The target is an archaeal helix-turn-helix type 11 domain-containing protein.

Target sequence, possibly one domain of the protein: MDNLTTNERAIVFVLMNSDLKLSYEDLAAMLGKRKSTIRGQVNSIKQKSEGLIEEIIGENNKKRVFIPEQTRDLLLKTNKVRNKGKR

Starting nanobody: QVQLVESGGGLVQAGGSLRLSCTASGRTSSIFNMAWFRQAPGKEREFLATVSISTGETYYMDSVKGRFTISRDKGKNTVYLQMDSLKPEDTAVYYCTAFSYGRPAKKYWGQGTQVTVSS

Structure prediction before any mutation:
């Protein structure tokens, strides 16, 4: 988390705050980036923070990315502390 | 099926403030995320900030962090962008976006509102 860039943290934010596993196309649209840029950033996150983001093959054989449930629970405990502030 | 209407743009002197609004209407119950983008003349569209509709959590890009605040109206499908300490570099058309659940997720854009910051 601490070694992620602003763009990488934006991806983590979107995944944490969506009920869906998102395709690379979804992330690209939501963050205004090219799909190839999102792929590179996801790969960077995976190298910097093992287990934070995983991929599966979803419906229509599209790769989808998500934060595993156990990791989400840990991050939500941290976010509950921060949620009492404006950020 | 979702319509977004931005308002609040205009002309302001450097150092000033503006508050943009974006109201979603139509089939809004599945919207899970709303965001602000901008596009300056001759530049690519730039993501600025986003808010989760379900949790209220916000995220900001470095270019606007500390100066802009995204918020939402509880119980309404309206998000705001409070823009403080405006600079001439902030001159752009500002767009609201919304994302709704779907496979793939569906994205919606407003028509944009012009913000002009004079020196």
């Amino acid at each position: 988390m601490d070694n992620l860039t602003t763009n990488e943290r934006a991806i983590v934010f979107v995944l944490m705050n969506s009920d869906l596993k998102l395709s690379y196309e979804d992330l690209a649209a939501m963050l205004g980036k090219r799909k190839s840029t999102i792929r590179g950033q996801v790969n960077s996150i995976k190298q910097k923070s093992e287990g934070l983001i995983e991929e599966i093959i979803g419906e229509n054989n599209k790769k989808r990315v998500f934060i595993p449930e156990q990791t989400r629970d840990l991050l939500l405990k941290t976010n509950k502390v921060r949620n009492k502030g404006k950020r | 099926q979702v319509q977004l209407v931005e308002s609040g743009g205009g002309l302001v002197q450097a150092g000033g403030s503006l508050r943009l609004s974006c109201t979603a209407s139509g089939r809004t119950s599945s919207i899970f995320n709303m965001a602000w983008f901008r596009q300056a003349p001759g530049k690519e569209r730039e993501f600025l900030a986003t808010v989760s509709i379900s949790t209220g959590e916000t995220y900001y890009m470095d270019s606007v962090k500390g100066r802009f605040t995204i918020s939402r109206d509880k119980g309404k499908n309206t998000v705001y962008l409070q823009m403080d300490s405006l600079k001439p570099e902030d001159t752009a058309v500002y767009y609201c976006t919304a994302f709704s659940y779907g496979r793939p997720a569906k994205k919606y854009w407003g028509q944009g509102t012009q913000v002009t910051v004079s020196s």

Every structure and every verdict on binding here is a computed prediction, not a measurement.

What happens if we give the nanobody Thr50Gln + Tyr59Asp + Tyr101Leu? Predicted binding is reduced. The mutant gives up aromatic rings in the CDR2 and CDR3 loops, but neither it nor the starting design can be placed reliably on the target, so no contact explains the drop. The start remains the incumbent, our best design so far.

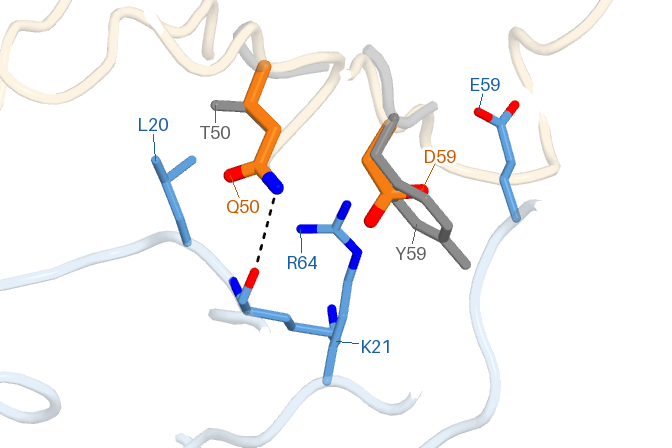
Tyr59Asp and Thr50Gln near target Leu20, Lys21, Glu59 and Arg64, with the old binder laid onto the new pose; old side chains are gray, new ones orange and target residues blue. Only one of the repeated predictions is pictured each time, with dashes for its possible hydrogen bonds; the text goes by what most predictions agree on, which may be fewer bonds.

How does Ser52Asn + Thr55Arg + Arg103Ser fare? It ranks lower than the start, which we keep. In effect, a positive charge moves from CDR3 to CDR2, but the binding geometry is still too uncertain to say what either arginine meets.

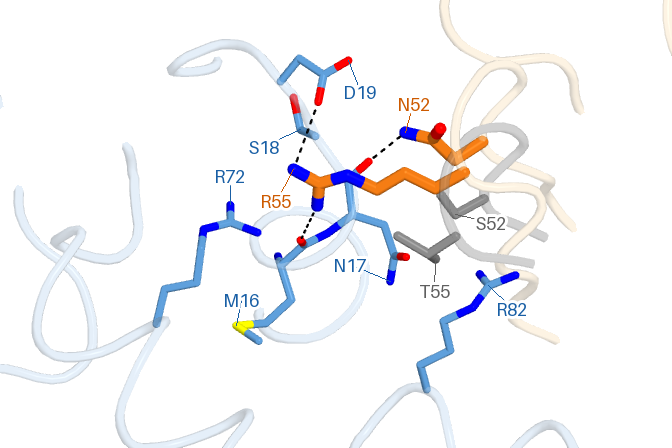
Thr55Arg and Ser52Asn, with target Asn17, Ser18, Asp19 and Arg82.

And Ser52His + Glu57Tyr + Tyr101Ile? The calculation disfavors this mutant too. CDR2 gains rings and sheds a negative charge, yet no dependable arrangement emerges to interpret, and the start stays.

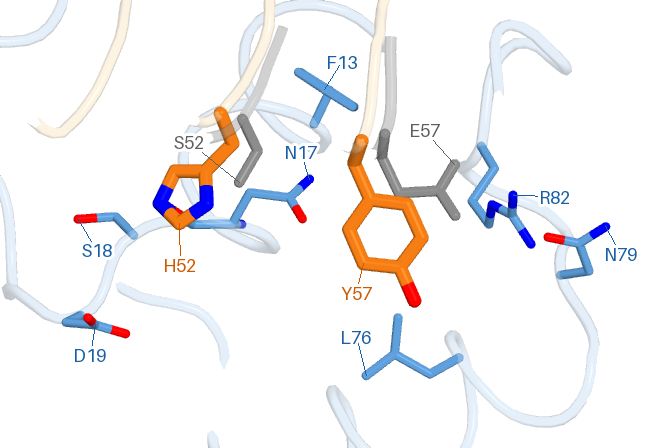
Glu57Tyr and Ser52His, with target Phe13, Asn17 and Arg82.

What about Glu57Leu + Tyr101Met + Ala105Val? Predicted binding is greatly improved, and this becomes the incumbent. Where the placement was uncertain, we now have contacts to read. Binder Leu57 lies against target Phe13 and Arg87, while binder Val105 rests on target Asp26 and makes a backbone hydrogen bond to it. Binder Met101 has no consistent partner. A nonpolar leucine plausibly suits a phenyl ring better than a charged glutamate does, but the swaps arrive together and must share the credit.

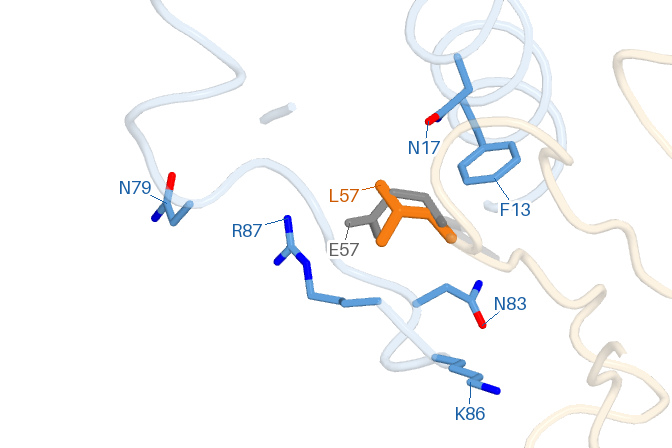
Glu57Leu, with target Phe13, Asn17 and Arg87.

What does Gly56Ile do next door? The modelled interface deteriorates, so glycine stays. Binder Gly56 only grazes target Arg87, and isoleucine finds no lasting contact. That explains little, though a greasy, branched side chain with nothing to cover may simply burden the loop.

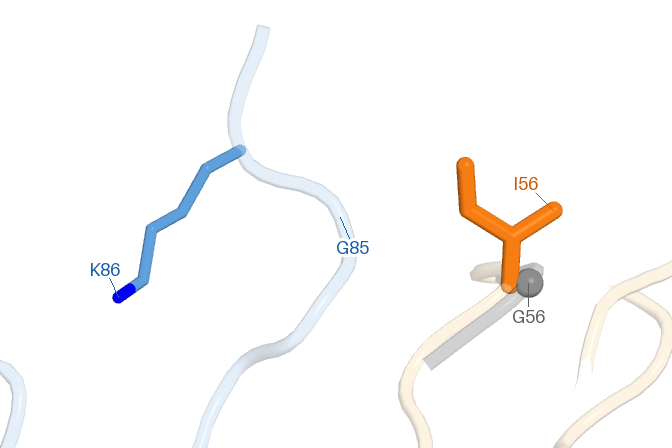
Gly56Ile, with target Gly85 and Lys86.

Where does Thr58Tyr + Val105Phe land? Below the incumbent in the ranking. At binder position 58, tyrosine merely brushes target Phe13 and Asn83, much as threonine does. Binder Phe105 touches target Asp26 and reaches Met30, and binder Thr55 settles against target Asn17, but the backbone hydrogen bond to Asp26 disappears. Perhaps the extra packing cannot repay that loss.

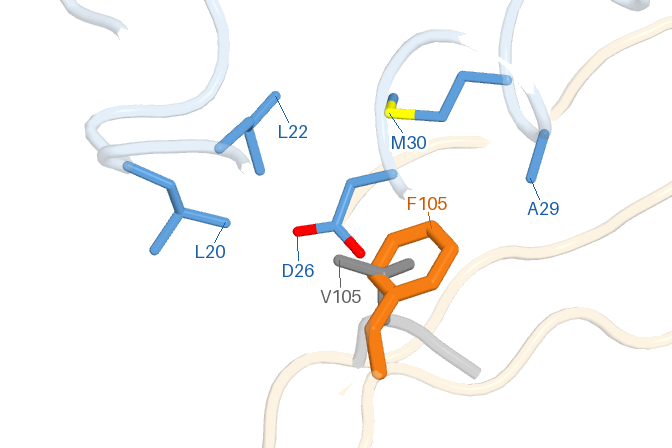
Val105Phe, with target Leu22, Asp26, Ala29 and Met30.

What would you expect from Ser52Gln + Thr58Leu? Predicted binding is sharply reduced. In the incumbent, Ser52 sits against target Asn17, and Thr58 skims target Phe13 and the C-terminal tail. The mutant has no trustworthy placement at all. Glutamine may be too long for the space beside Asn17, although we cannot separate its effect from the leucine's.

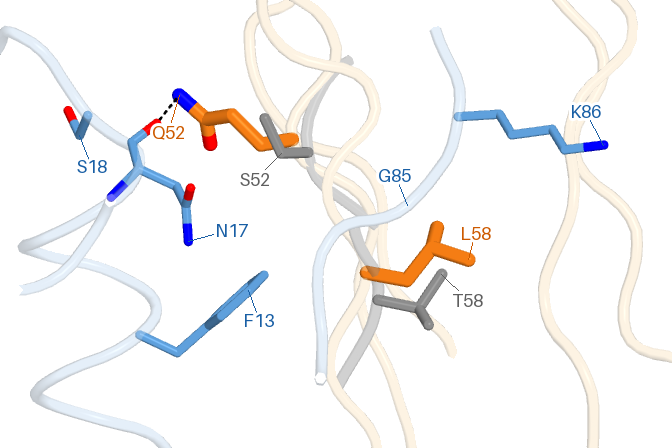
Thr58Leu and Ser52Gln, with target Phe13, Asn17 and Lys86.

How much difference does Leu57Ile + Phe99Tyr make? A great deal: this is expected to be a much weaker binder. Beforehand, binder Leu57 contacts target Phe13 and Arg87, and binder Phe99 covers target Ala29 and Met30. Afterward, the model cannot settle on a complex. Moving a branch point and adding a hydroxyl look like modest changes, and the contacts do not tell us which matters.

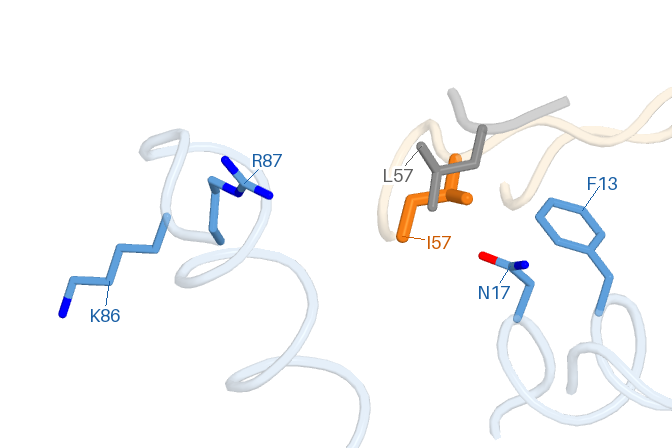
Leu57Ile, with target Phe13, Asn17 and Arg87.

What if the swaps are Thr58Glu + Phe99Tyr + Val105Gly? The mutant ranks far lower, and its position on the target becomes uncertain. It puts a charge where binder Thr58 lightly meets target Phe13, alters the ring over target Met30, and removes the valine side chain beside target Asp26. Glycine could also loosen CDR3, but no single swap can be blamed.

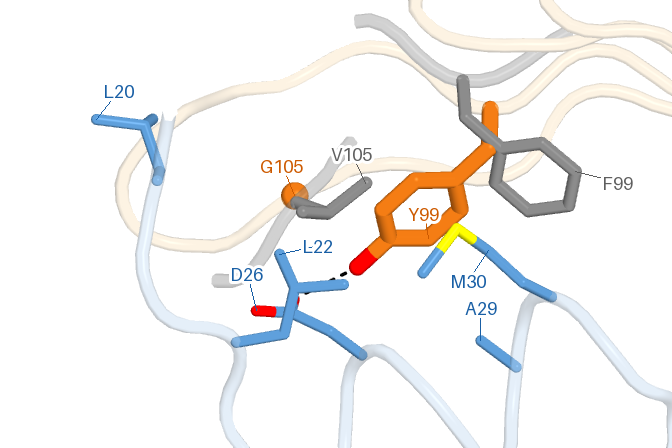
Phe99Tyr and Val105Gly, with target Asp26, Ala29 and Met30.

Does Ser52Ala + Pro104Ala + Val105Ile help or hurt? The calculation strongly disfavors it. Binder Ala52 keeps serine's contact with target Asn17, while Ala104 loses proline's faint touch on target Asp26. Binder Ile105 spreads over target Leu20, Leu22 and Asp26, but without the backbone hydrogen bond. Elsewhere, binder Phe32 leaves target Leu20, and binder Arg103 moves away from the like charge of target Arg64. Replacing a rigid proline while enlarging its neighbor may reshape CDR3 at a cost.

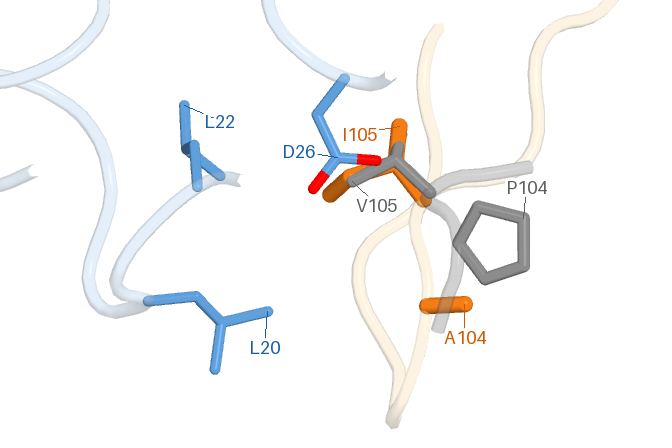
Val105Ile and Pro104Ala, with target Leu20, Leu22 and Asp26.

What comes of Asn33Phe + Phe99Tyr? The modelled interface improves, and we carry both swaps forward. In the binder's CDR1, Asn33 reaches only target Met30, whereas Phe33 spans target Phe13, Val14, Asn17 and Met30, a largely nonpolar patch suited to a ring. Binder Tyr99 keeps the packing on Met30, gives up that on target Ala29, and hydrogen-bonds to the backbone of both. These gains apparently outweigh a lost salt bridge between binder Glu44 and target Arg34. Notice that Tyr99 also appears in two heavily disfavored mutants: a group's result is no verdict on each member.

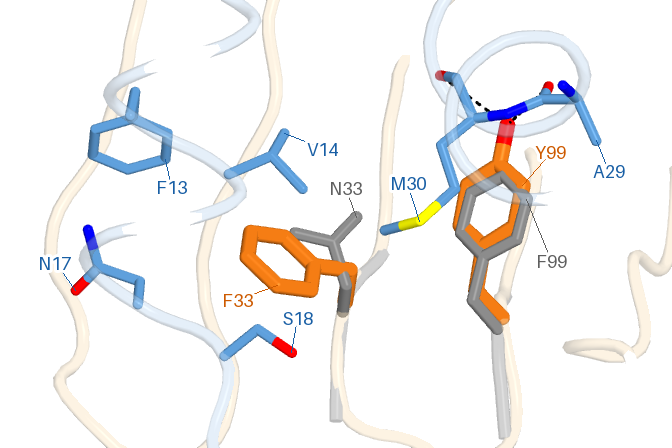
Asn33Phe and Phe99Tyr, with target Phe13, Val14, Asn17, Ala29 and Met30.

How does Leu57Phe compare with this new incumbent? Predicted binding is essentially unchanged, and leucine stays. Either side chain lies against target Phe13, and the ring's added contact with target Lys84 brings no evident benefit. Leucine seems to supply enough nonpolar surface already.

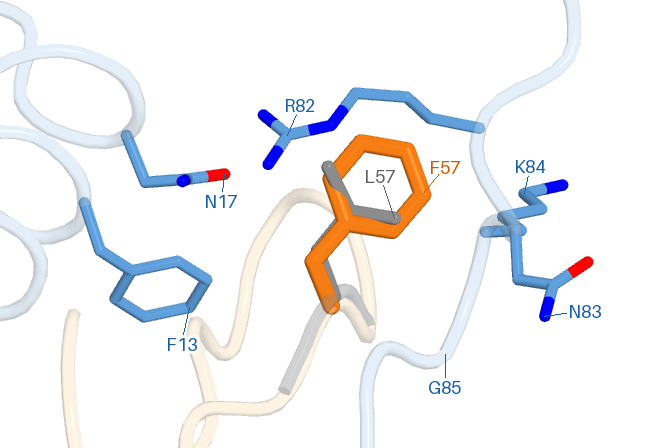
Leu57Phe, with target Phe13, Asn17 and Lys84.

What follows from Phe32Trp + Ser52Asp + Thr55Ile? Predicted binding falls steeply. The incumbent's Phe32 leans on target Leu20 and Met30, its Ser52 touches target Asn17, and its Thr55 hydrogen-bonds to that same asparagine. The mutant cannot be positioned with confidence. Isoleucine lacks threonine's hydroxyl, aspartate adds a charge and tryptophan needs more room, so any of them could contribute.

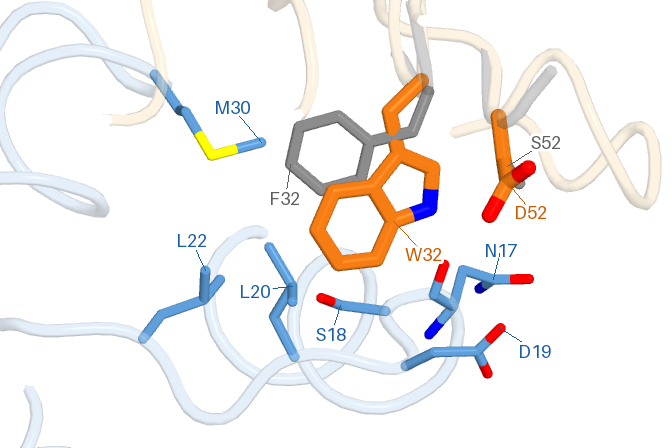
Phe32Trp and Ser52Asp near target Asn17, Leu20 and Met30, with the mutant laid onto the earlier design's pose.

What does the calculation make of Gly56Asp? It favors the swap, which joins the incumbent. Neither glycine nor aspartate holds a steady contact with the target here, but a salt bridge appears elsewhere, between binder Arg103 and target Glu59. The effect may be indirect, through loop shape or overall charge, since local contacts do not account for it.

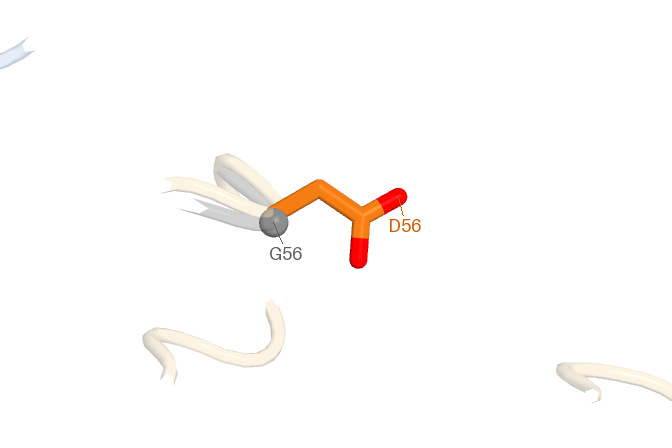
Gly56Asp, with no target residue near enough to draw.

Where does Phe33Leu + Tyr59Arg take us? Far down the ranking. Binder Phe33 covers the patch around target Val14, while binder Tyr59 lies along target Arg9, Ala10 and Phe13 and hydrogen-bonds to the side chain and backbone of target Thr6. With both replaced, no reliable complex is found. Leucine may underfill the patch, and arginine may be repelled by Arg9.

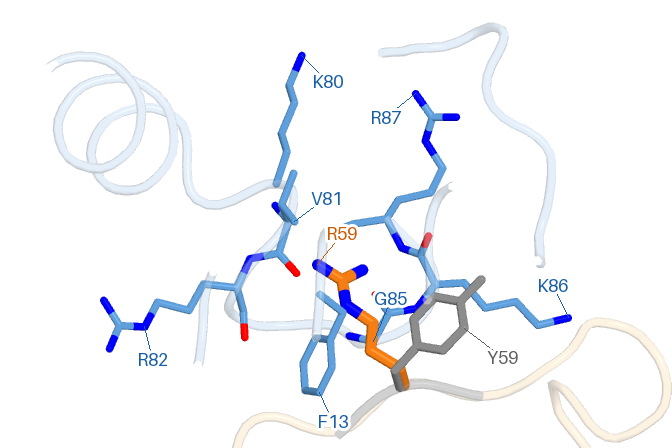
Tyr59Arg near target Phe13, Arg82 and Arg87, with the mutant laid onto the earlier design's pose.

What happens when Phe32Gly + Arg103Gly removes two large side chains? The mutant ranks about level with the incumbent, which we retain. Binder position 32 loses target Leu20 and Met30. Binder position 103 loses its salt bridge to target Glu59 and only grazes Leu20, but it also escapes the positive charge of target Arg64. Binder Val105 loses its backbone hydrogen bond, while binder Phe33 gains contact with target Ser18. The gains and losses may cancel, or these contacts may be worth less than they appear.

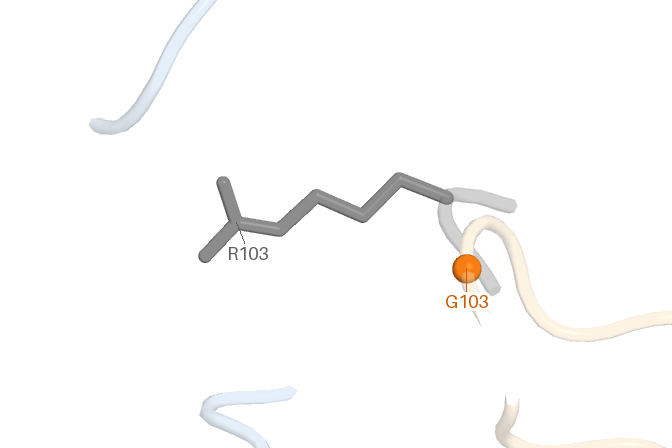
Arg103Gly, with the old binder laid onto the new pose and no target residue close enough to show.

How about Phe32Ile + Tyr59Ser + Arg103Ala? This is expected to be a far weaker binder, and it has no well-defined placement. Since binder positions 32 and 103 can lose their side chains together, suspicion falls on Tyr59Ser: serine keeps a hydroxyl but lacks the ring that lies along the target helix and carries that hydroxyl to Thr6. This remains an inference, because isoleucine and alanine need not behave like glycine.

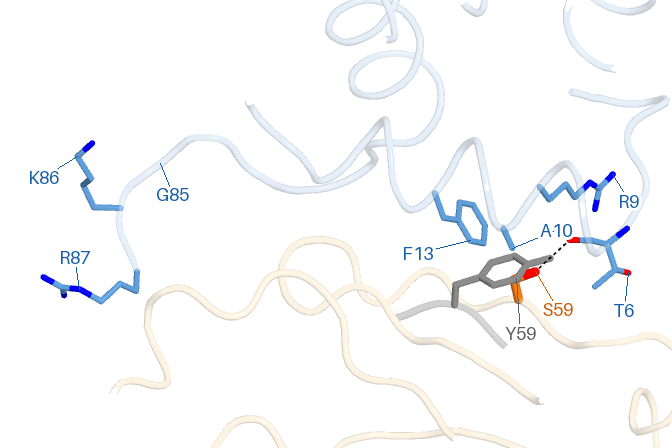
Tyr59Ser, with target Thr6, Arg9, Ala10 and Phe13.

Which way does Phe32Tyr + Leu57Glu + Lys107Asn go? The modelled interface deteriorates badly. Binder residue 32 trades target Leu20 and Met30 for Ser18. Binder Glu57 reaches target Arg82 but sets a charge against Phe13, where leucine offers a nonpolar surface. Binder Asn107 scarcely meets target Ala29, losing lysine's packing and its hydrogen bond to that backbone. Binder Tyr59 and Asp62 also lose hydrogen bonds to target Thr6, and Asp62 its salt bridge to target Arg9, so the cost seems spread across the interface.

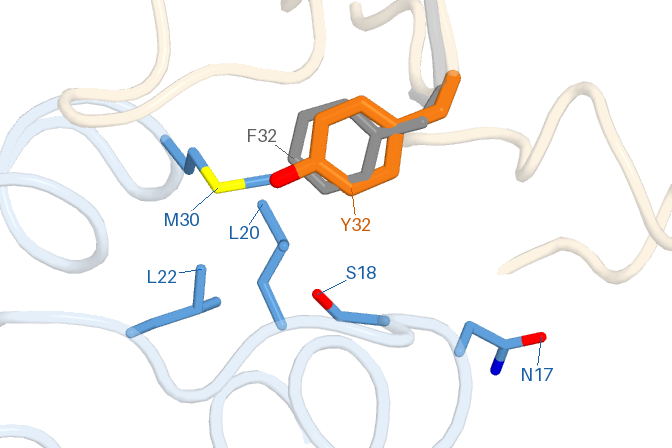
Phe32Tyr, with target Ser18, Leu20 and Met30.

What do we get from Phe33Ile + Arg103Tyr? Predicted binding is greatly reduced. Binder Ile33 retains target Val14 and Met30 but misses Phe13 and Asn17, suggesting that it is too small to span the patch. Binder Tyr103 stays against target Arg64 without the salt bridge to Glu59. Binder Ser52 gains a hydrogen bond to Asn17, but contacts around target Thr6 are reshuffled and binder Asp62 loses its salt bridge to target Arg9. Either swap could drive these shifts.

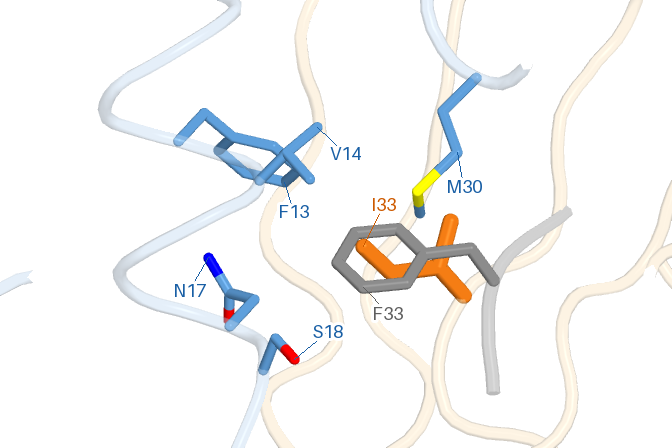
Phe33Ile, with target Phe13, Val14, Asn17 and Met30.

The best design overall therefore carries Asn33Phe + Gly56Asp + Glu57Leu + Phe99Tyr + Tyr101Met + Ala105Val. It ranks far above the start, and its interface is predicted with confidence.

Final sequence: QVQLVESGGGLVQAGGSLRLSCTASGRTSSIFFMAWFRQAPGKEREFLATVSISTDLTYYMDSVKGRFTISRDKGKNTVYLQMDSLKPEDTAVYYCTAYSMGRPVKKYWGQGTQVTVSS

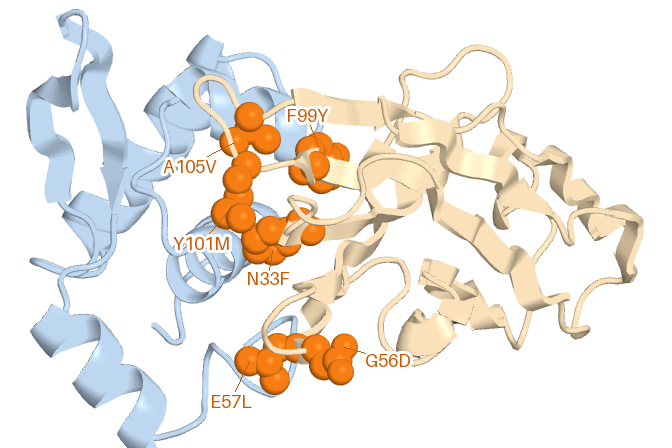
The whole final complex, with the target pale blue, the binder pale orange and side chains that differ from the start as orange spheres.

So what does this target want from a binder? The predictions favor nonpolar cover for its helical surface around Phe13, Val14 and Met30. On the binder, that means phenylalanine at 33, leucine or phenylalanine at 57, and tyrosines at 59 and 99, which combine ring packing with hydrogen bonds to target Thr6 and the Met30 backbone, respectively. Framework Phe37 and Phe47 extend the cover to target Leu31.

Around that core, the favored binder keeps small, polar Ser52 and Thr55 at target Asn17, Asp62 paired with target Arg9, Met101 on target Leu20, Val105 at target Asp26 and Lys107 at target Ala29. Aspartate is preferred at binder position 56 despite having no steady partner, while the side chains at 32 and 103 appear dispensable when removed together.

The calculations disfavor binders with smaller aliphatic residues at 33, no ring at 59, glutamate at 57, isoleucine at 56, or bulkier residues at 52 and 105. Most of those warnings come from combined swaps, so they apply most firmly to the combinations tried.